# Mutations in a minibinder against a TY-Chap central domain-containing protein

The target was the TY-Chap central domain-containing protein from Fimbriimonas ginsengisoli, possibly just one domain of it.

Target sequence: MMTKGEIYTTYLLDEGYRPKTDEDGDIVFKYEGMTYILFVAEKDPEYFRLAKFLDAEGCDQTAAMVTCNDVNRQYKAAKATWKNDTIVVSVELFFGEISQFIPVFPRLLDIVDQVSREISDKLGN

Starting binder sequence: GRVLAEYIDPDGNLQKLTSLGNVYNLAKKIIKEGNFPKEVTQEVLDIFKERMPYKEKMIEDLEKILAQ

A model of the two together, with the target as the first chain:
């Protein structure tokens, strides 16, 4: 039986990504020049979280929070949150069996990318 | 974008990091290879403690490297 990390790594390799596992057990990879983190959370077998971290230093906090709220209202499955001059854009879902992420992963990745670009555009980055 | 960290790599090239993803990737290189100046390692550690505090093992590893 494959672990969650093995399922993720095998899928990403098969799709042509170059995943690497970090010291906390999470998987990092590049997509269109940008870095994404796929959080493994082996102890939470149904939970899926794919994220990208945006630097928001120098952005007005209220504007950043409003922008996060706007994209949260607009996109399916996405969550954008501000903390400590950082915006985390993630898709967070539960699957009945974790391998069910596979048919929707390209869409989930595209959502994180689109939300990240919209936030950067609105905040003048 | 904004330069978050910078260093001179072993080939003599100035590397300017303008995204948190690139800082994260540099942290992985520092931990794996260990051939980086302590000043850039400290910059990366400070960023992790502020913005990625849940990456506890990477923070611990960066701290051990600085203590060498």

All structures and effects described here were computed, and none was measured.

## Round 1: phenylalanine in place of Tyr24, tryptophan in place of Lys55

These two binder mutations ranked worse than the starting design. Tyr24, on the first helix, had hydrogen-bonded to target Asp22, while Lys55, in a loop, had formed salt bridges with target Asp22 and Asp26. Neither replacement could supply those bonds, and the variant could not be placed reliably.

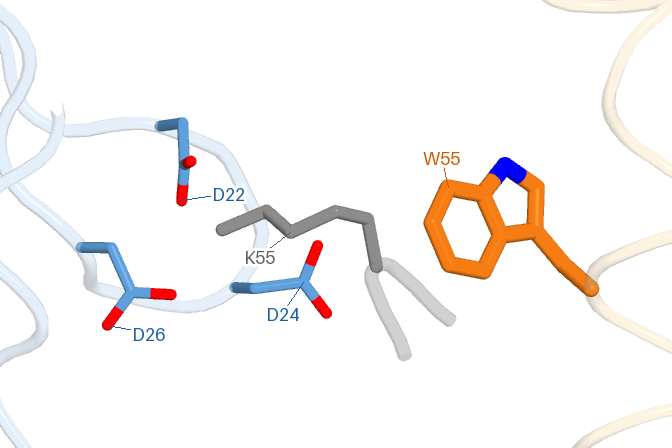
Tryptophan (orange) in place of Lys55 (gray), overlaid on the earlier pose beside target Asp22, Asp24 and Asp26 (blue). These views use one predicted model apiece and draw its polar contacts as dashes; some don't hold up in repeat predictions, and the text doesn't count them.

## Round 2: arginine in place of Tyr24, histidine in place of Ile31

Predicted binding was reduced, and the pose was uncertain. Tyr24 had also packed against target Val28 and Ile37, a nonpolar surface that probably suited a ring better than a charge. Ile31 had rested against target Glu23.

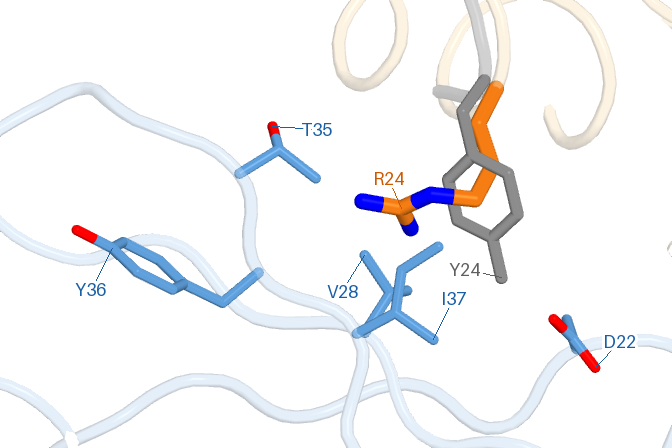
Arginine in place of Tyr24, overlaid on the earlier pose near target Asp22, Val28 and Ile37.

## Round 3: methionine in place of Tyr24, tyrosine in place of Ile31

This pair also ranked worse, with no dependable pose. Methionine kept position 24 nonpolar but lacked the ring and hydroxyl; the bulkier residue at 31 may have contributed too.

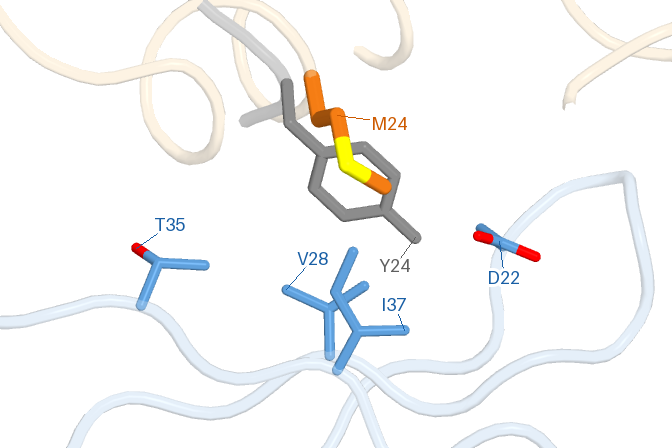
Methionine in place of Tyr24, with target Asp22, Val28 and Ile37.

## Round 4: lysine in place of Arg2, phenylalanine in place of Tyr24

The mutations were predicted to weaken binding, and the starting design remained the current lead. Arg2 had hydrogen-bonded to the backbone of target Glu57. With the pose unresolved I could only infer the cause, but phenylalanine again removed the hydroxyl available to target Asp22.

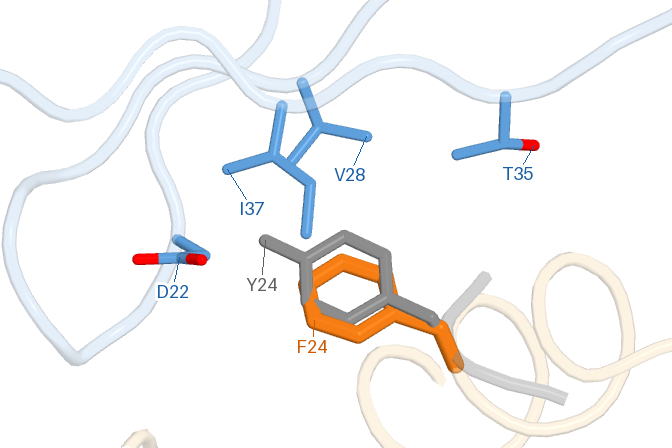
Phenylalanine in place of Tyr24, with target Asp22, Val28 and Ile37.

## Round 5: glutamate in place of Lys28, asparagine in place of Tyr54

This variant ranked far better and became the current lead. Lys28 had packed against target Asp22 and Val28, whereas glutamate sat near the like charge of target Glu23. Loop residue Tyr54 had lain against target Phe39 and Phe53, whereas asparagine hardly reached the surface. Binder Leu20 gained contact with target Leu54, but the contacts did not explain so large a gain.

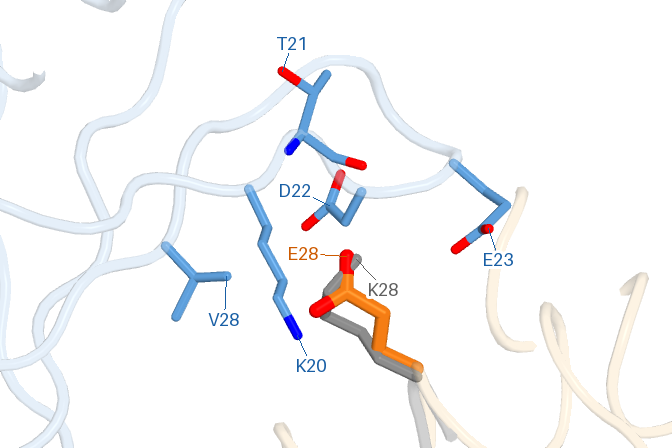
Glutamate in place of Lys28, with target Asp22, Glu23 and Val28.

## Round 6: methionine in place of Arg2, arginine in place of Lys32

Predicted binding fell sharply. Methionine still packed against target Glu57, but Arg32 lost the lysine's hydrogen bond to the backbone of target Thr21. Binder Leu20 and Glu50 also lost contacts with target Leu54 and Asn84, respectively, so the cost may have been spread out.

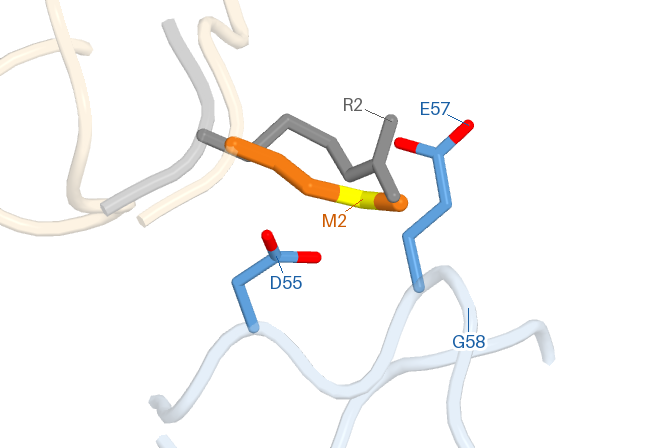
Methionine in place of Arg2, with target Asp55 and Glu57.

## Round 7: lysine in place of Glu28

Restoring lysine ranked worse. It packed against target Val28, and binder Arg2 gained a salt bridge with target Glu57, so the contacts offered no explanation. Glutamate was nevertheless the preferred residue of the two, despite its acidic neighbor.

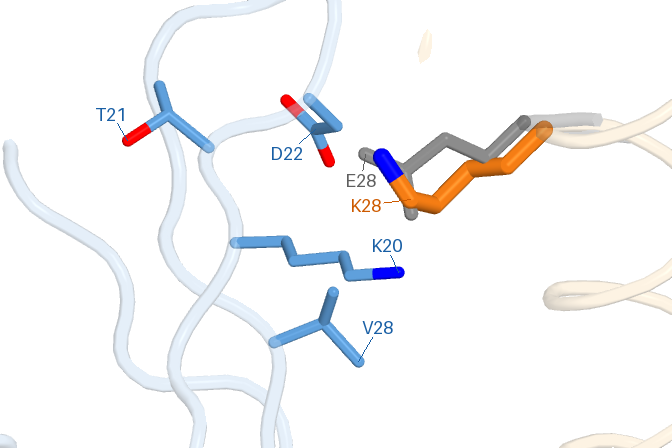
Lysine in place of Glu28, with target Asp22 and Val28.

## Round 8: leucine in place of Gly21, histidine in place of Asp61

The pair was predicted to weaken binding greatly and gave no trustworthy pose. Gly21, on the first helix, had just grazed target Thr35, perhaps leaving no room for leucine. Asp61, on the third helix, had sat near the like charge of target Glu23; its replacement was not tested alone.

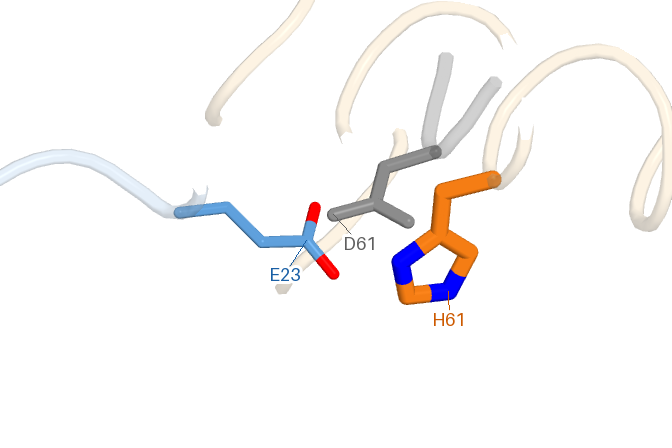
Histidine in place of Asp61, with target Glu23.

## Round 9: histidine in place of both Tyr24 and Lys57

The double histidine variant ranked worse. His24 kept the hydrogen bond to target Asp22 but no longer reached Ile37, while His57 preserved the lysine's contacts with target Glu23 and Asp24. Among other shifts, binder Lys55 lost a salt bridge to target Asp24. Tyrosine seemed to offer both reach and a hydrogen bond, although it was never mutated alone.

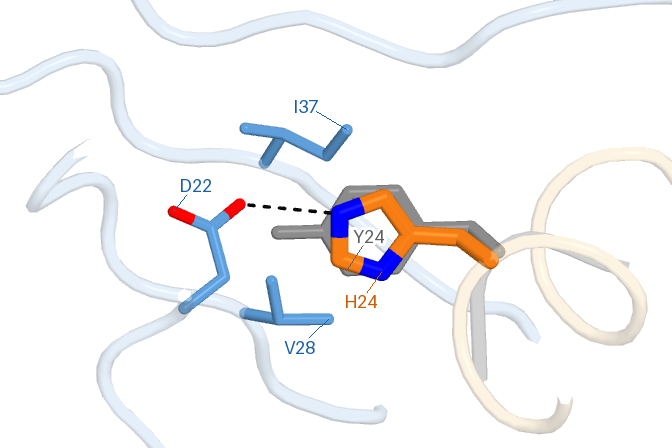
Histidine in place of Tyr24, with target Asp22, Val28 and Ile37.

## Round 10: aspartate in place of Asn25, lysine in place of Glu60

Predicted binding improved, and both mutations entered the current lead. Asp25, on the first helix, kept the hydrogen bond to target Thr35 and added a salt bridge with target Lys30, the likeliest source of the gain. Position 60 made no lasting contact either way, though a positive charge there might have suited the acidic target.

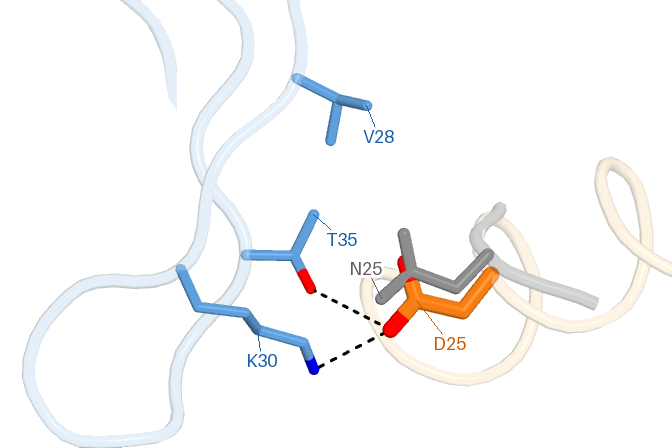
Aspartate in place of Asn25, with target Lys30 and Thr35.

## Round 11: alanine in place of Lys55, leucine in place of Met58

This combination ranked far worse, leaving the pose in doubt. Lys55 had bridged target Asp22, Asp24 and Asp26, a cluster whose charge alanine could not offset. Met58 had packed against target Asp22, and branched leucine may have fitted less well.

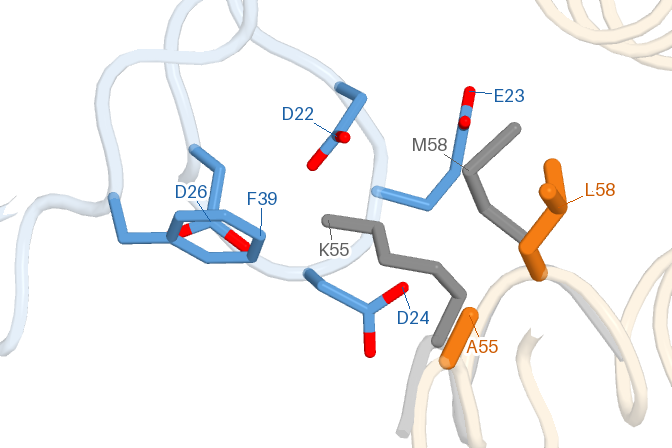
Alanine in place of Lys55 and leucine in place of Met58, overlaid on the earlier pose near target Asp22, Asp24 and Asp26.

## Round 12: leucine in place of Glu28

Leucine was predicted to strengthen binding and joined the current lead. Glutamate had lain close to the negative charges of target Asp22 and Glu23. Leucine packed against target Asp22 and Val28, plausibly trading repulsion for nonpolar contact. Binder Arg2 also gained a salt bridge with target Glu57.

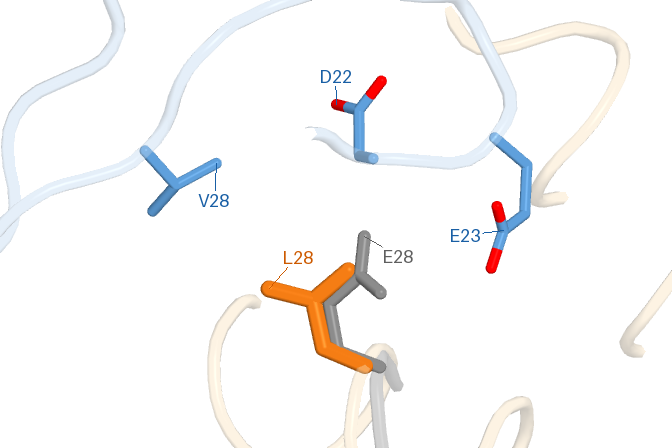
Leucine in place of Glu28, with target Asp22, Glu23 and Val28.

## Round 13: tryptophan in place of Leu28

The larger side chain ranked worse. Tryptophan reached target Lys20 and hydrogen-bonded to the backbone of target Thr21, but gave up Val28. A compact nonpolar fit apparently counted for more than the added contacts.

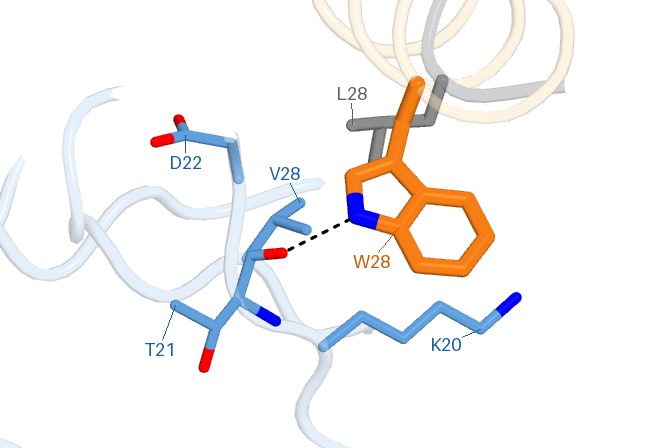
Tryptophan in place of Leu28, with target Lys20, Thr21, Asp22 and Val28.

## Round 14: lysine in place of Arg2

Predicted binding was essentially unchanged, and the current lead kept arginine. Lysine only brushed target Asp55 and Glu57, where arginine had formed salt bridges, suggesting that those bridges added little. In hindsight, this pointed toward the loss of Tyr24 in round 4.

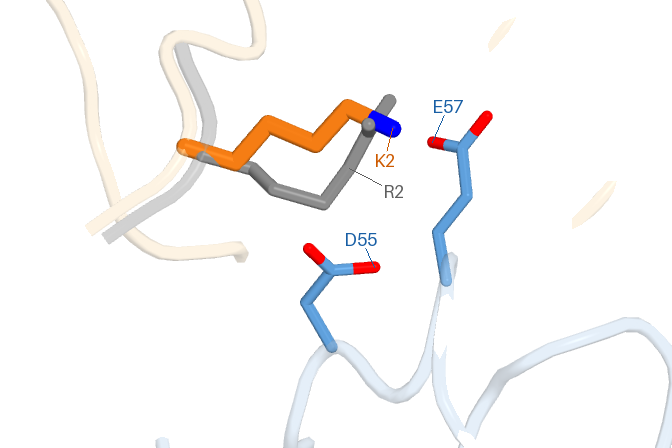
Lysine in place of Arg2, with target Asp55 and Glu57.

## Round 15: glutamate in place of Met52, phenylalanine in place of Lys55

These loop mutations ranked far worse, and no convincing pose emerged. Glutamate put a charge where Met52 had packed against target Phe53, while phenylalanine removed the charge facing the target's three aspartates. Either mismatch could have been responsible.

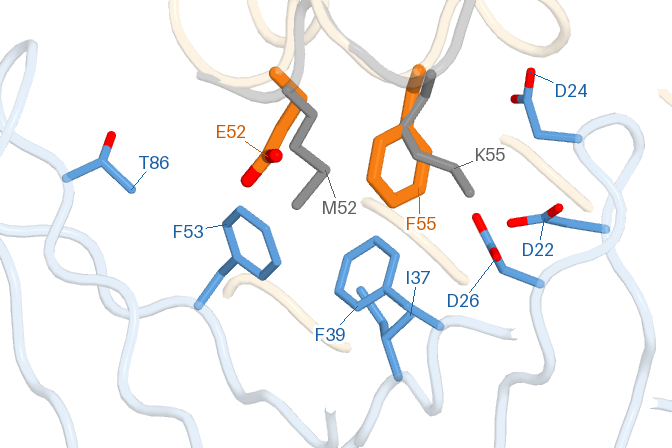
Glutamate in place of Met52 and phenylalanine in place of Lys55, overlaid on the earlier pose near target Phe53, Asp22, Asp24 and Asp26.

## Round 16: lysine in place of Met58

This single mutation greatly reduced predicted binding, and the pose was unreliable. Met58, on the third helix, had packed against target Asp22 while its backbone hydrogen-bonded to target Asp24. Despite the nearby acids, the position seemed to need methionine's flexible, nonpolar shape more than a positive charge.

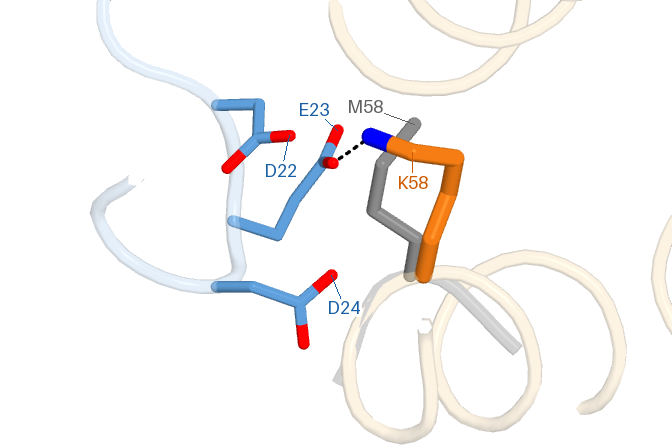
Lysine in place of Met58, with target Asp22, Glu23 and Asp24.

## Round 17: glutamine in place of Arg2, histidine in place of Ile31

The variant ranked level with the current lead and was not kept. Gln2 lost both salt bridges but still touched target Glu57; His31 retained packing against target Glu23 and added a hydrogen bond to it. Both positions looked tolerant, unless opposing effects cancelled.

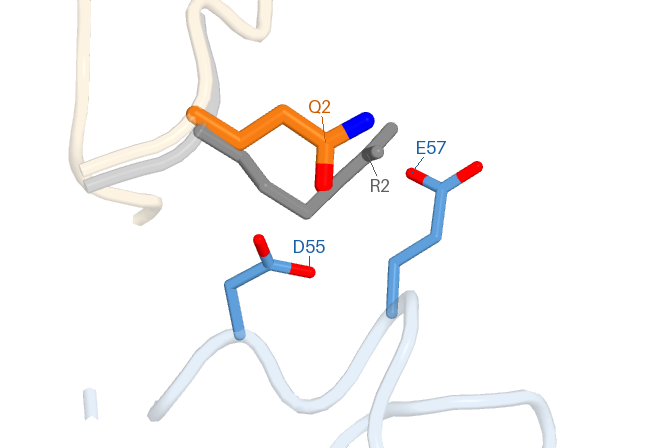
Glutamine in place of Arg2, with target Asp55 and Glu57.

## Round 18: arginine in place of Asn54

Predicted binding stayed about the same, so asparagine remained. Both side chains merely skimmed target Asp24, and the added charge found no steady partner.

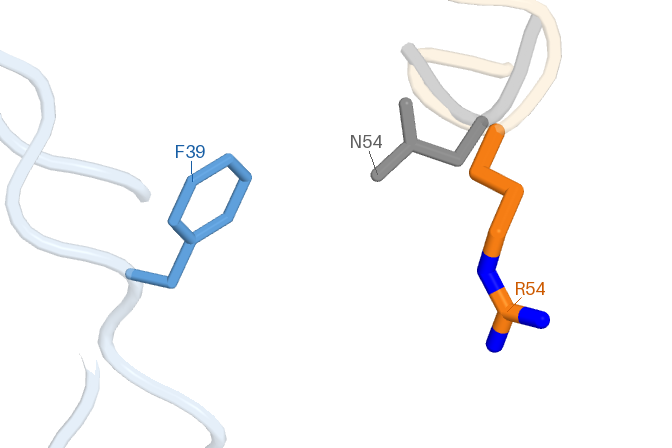
Arginine in place of Asn54, with target Phe39.

## Round 19: glutamate in place of Leu20

Glutamate ranked far worse and left no credible pose. Leu20, on the first helix, had packed against target Phe53, Leu54 and Asp55. A carboxylate there would probably have been partly buried against nonpolar side chains and next to another acid.

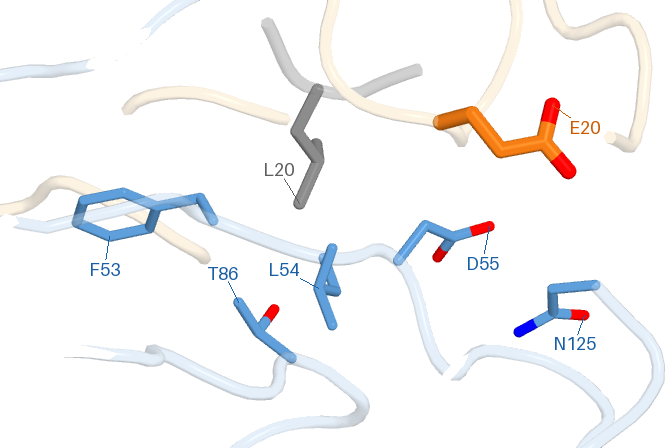
Glutamate in place of Leu20, overlaid on the earlier pose near target Phe53, Leu54 and Asp55.

## The final design

The best design came from round 12 and carried Asp25, Leu28, Asn54 and Lys60. It ranked far better than the start, with a confidently predicted interface.

Final binder sequence: GRVLAEYIDPDGNLQKLTSLGNVYDLALKIIKEGNFPKEVTQEVLDIFKERMPNKEKMIKDLEKILAQ

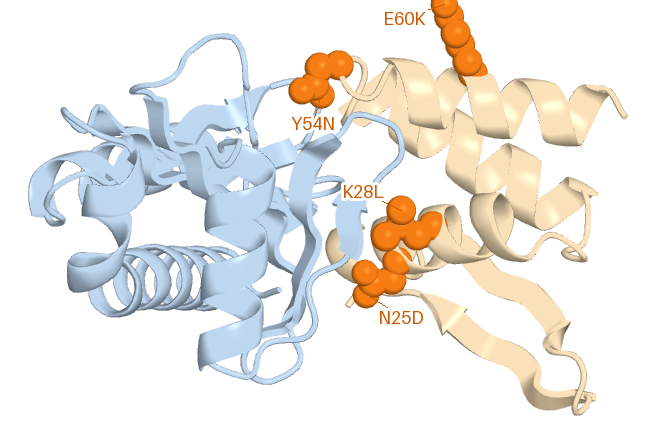
The final complex, with the target pale blue, the binder pale orange and the mutated side chains as orange spheres.

## What this target wants from a binder

The predictions favored nonpolar packing by binder Leu20 against target Phe53 and Leu54, Leu28 against target Val28, and Met58 against target Asp22; each had support from a single mutation. Paired mutations suggested keeping tyrosine at 24 to span target Asp22, Val28 and Ile37, lysine at 55 for the aspartate cluster, aspartate at 25 for target Lys30, and perhaps methionine at 52 against target Phe53. Binder Arg51 formed salt bridges with target Asp55 and Glu57 but was never varied.

Binder positions 2 and 31 appeared more forgiving, and 54 accepted asparagine or arginine. The predictions argued against glutamate at 20, lysine at 58, a charge or tryptophan at 28 and, less certainly, bulk at 21. Although the target surface was acidic, adding positive charge was no general route to better predicted binding.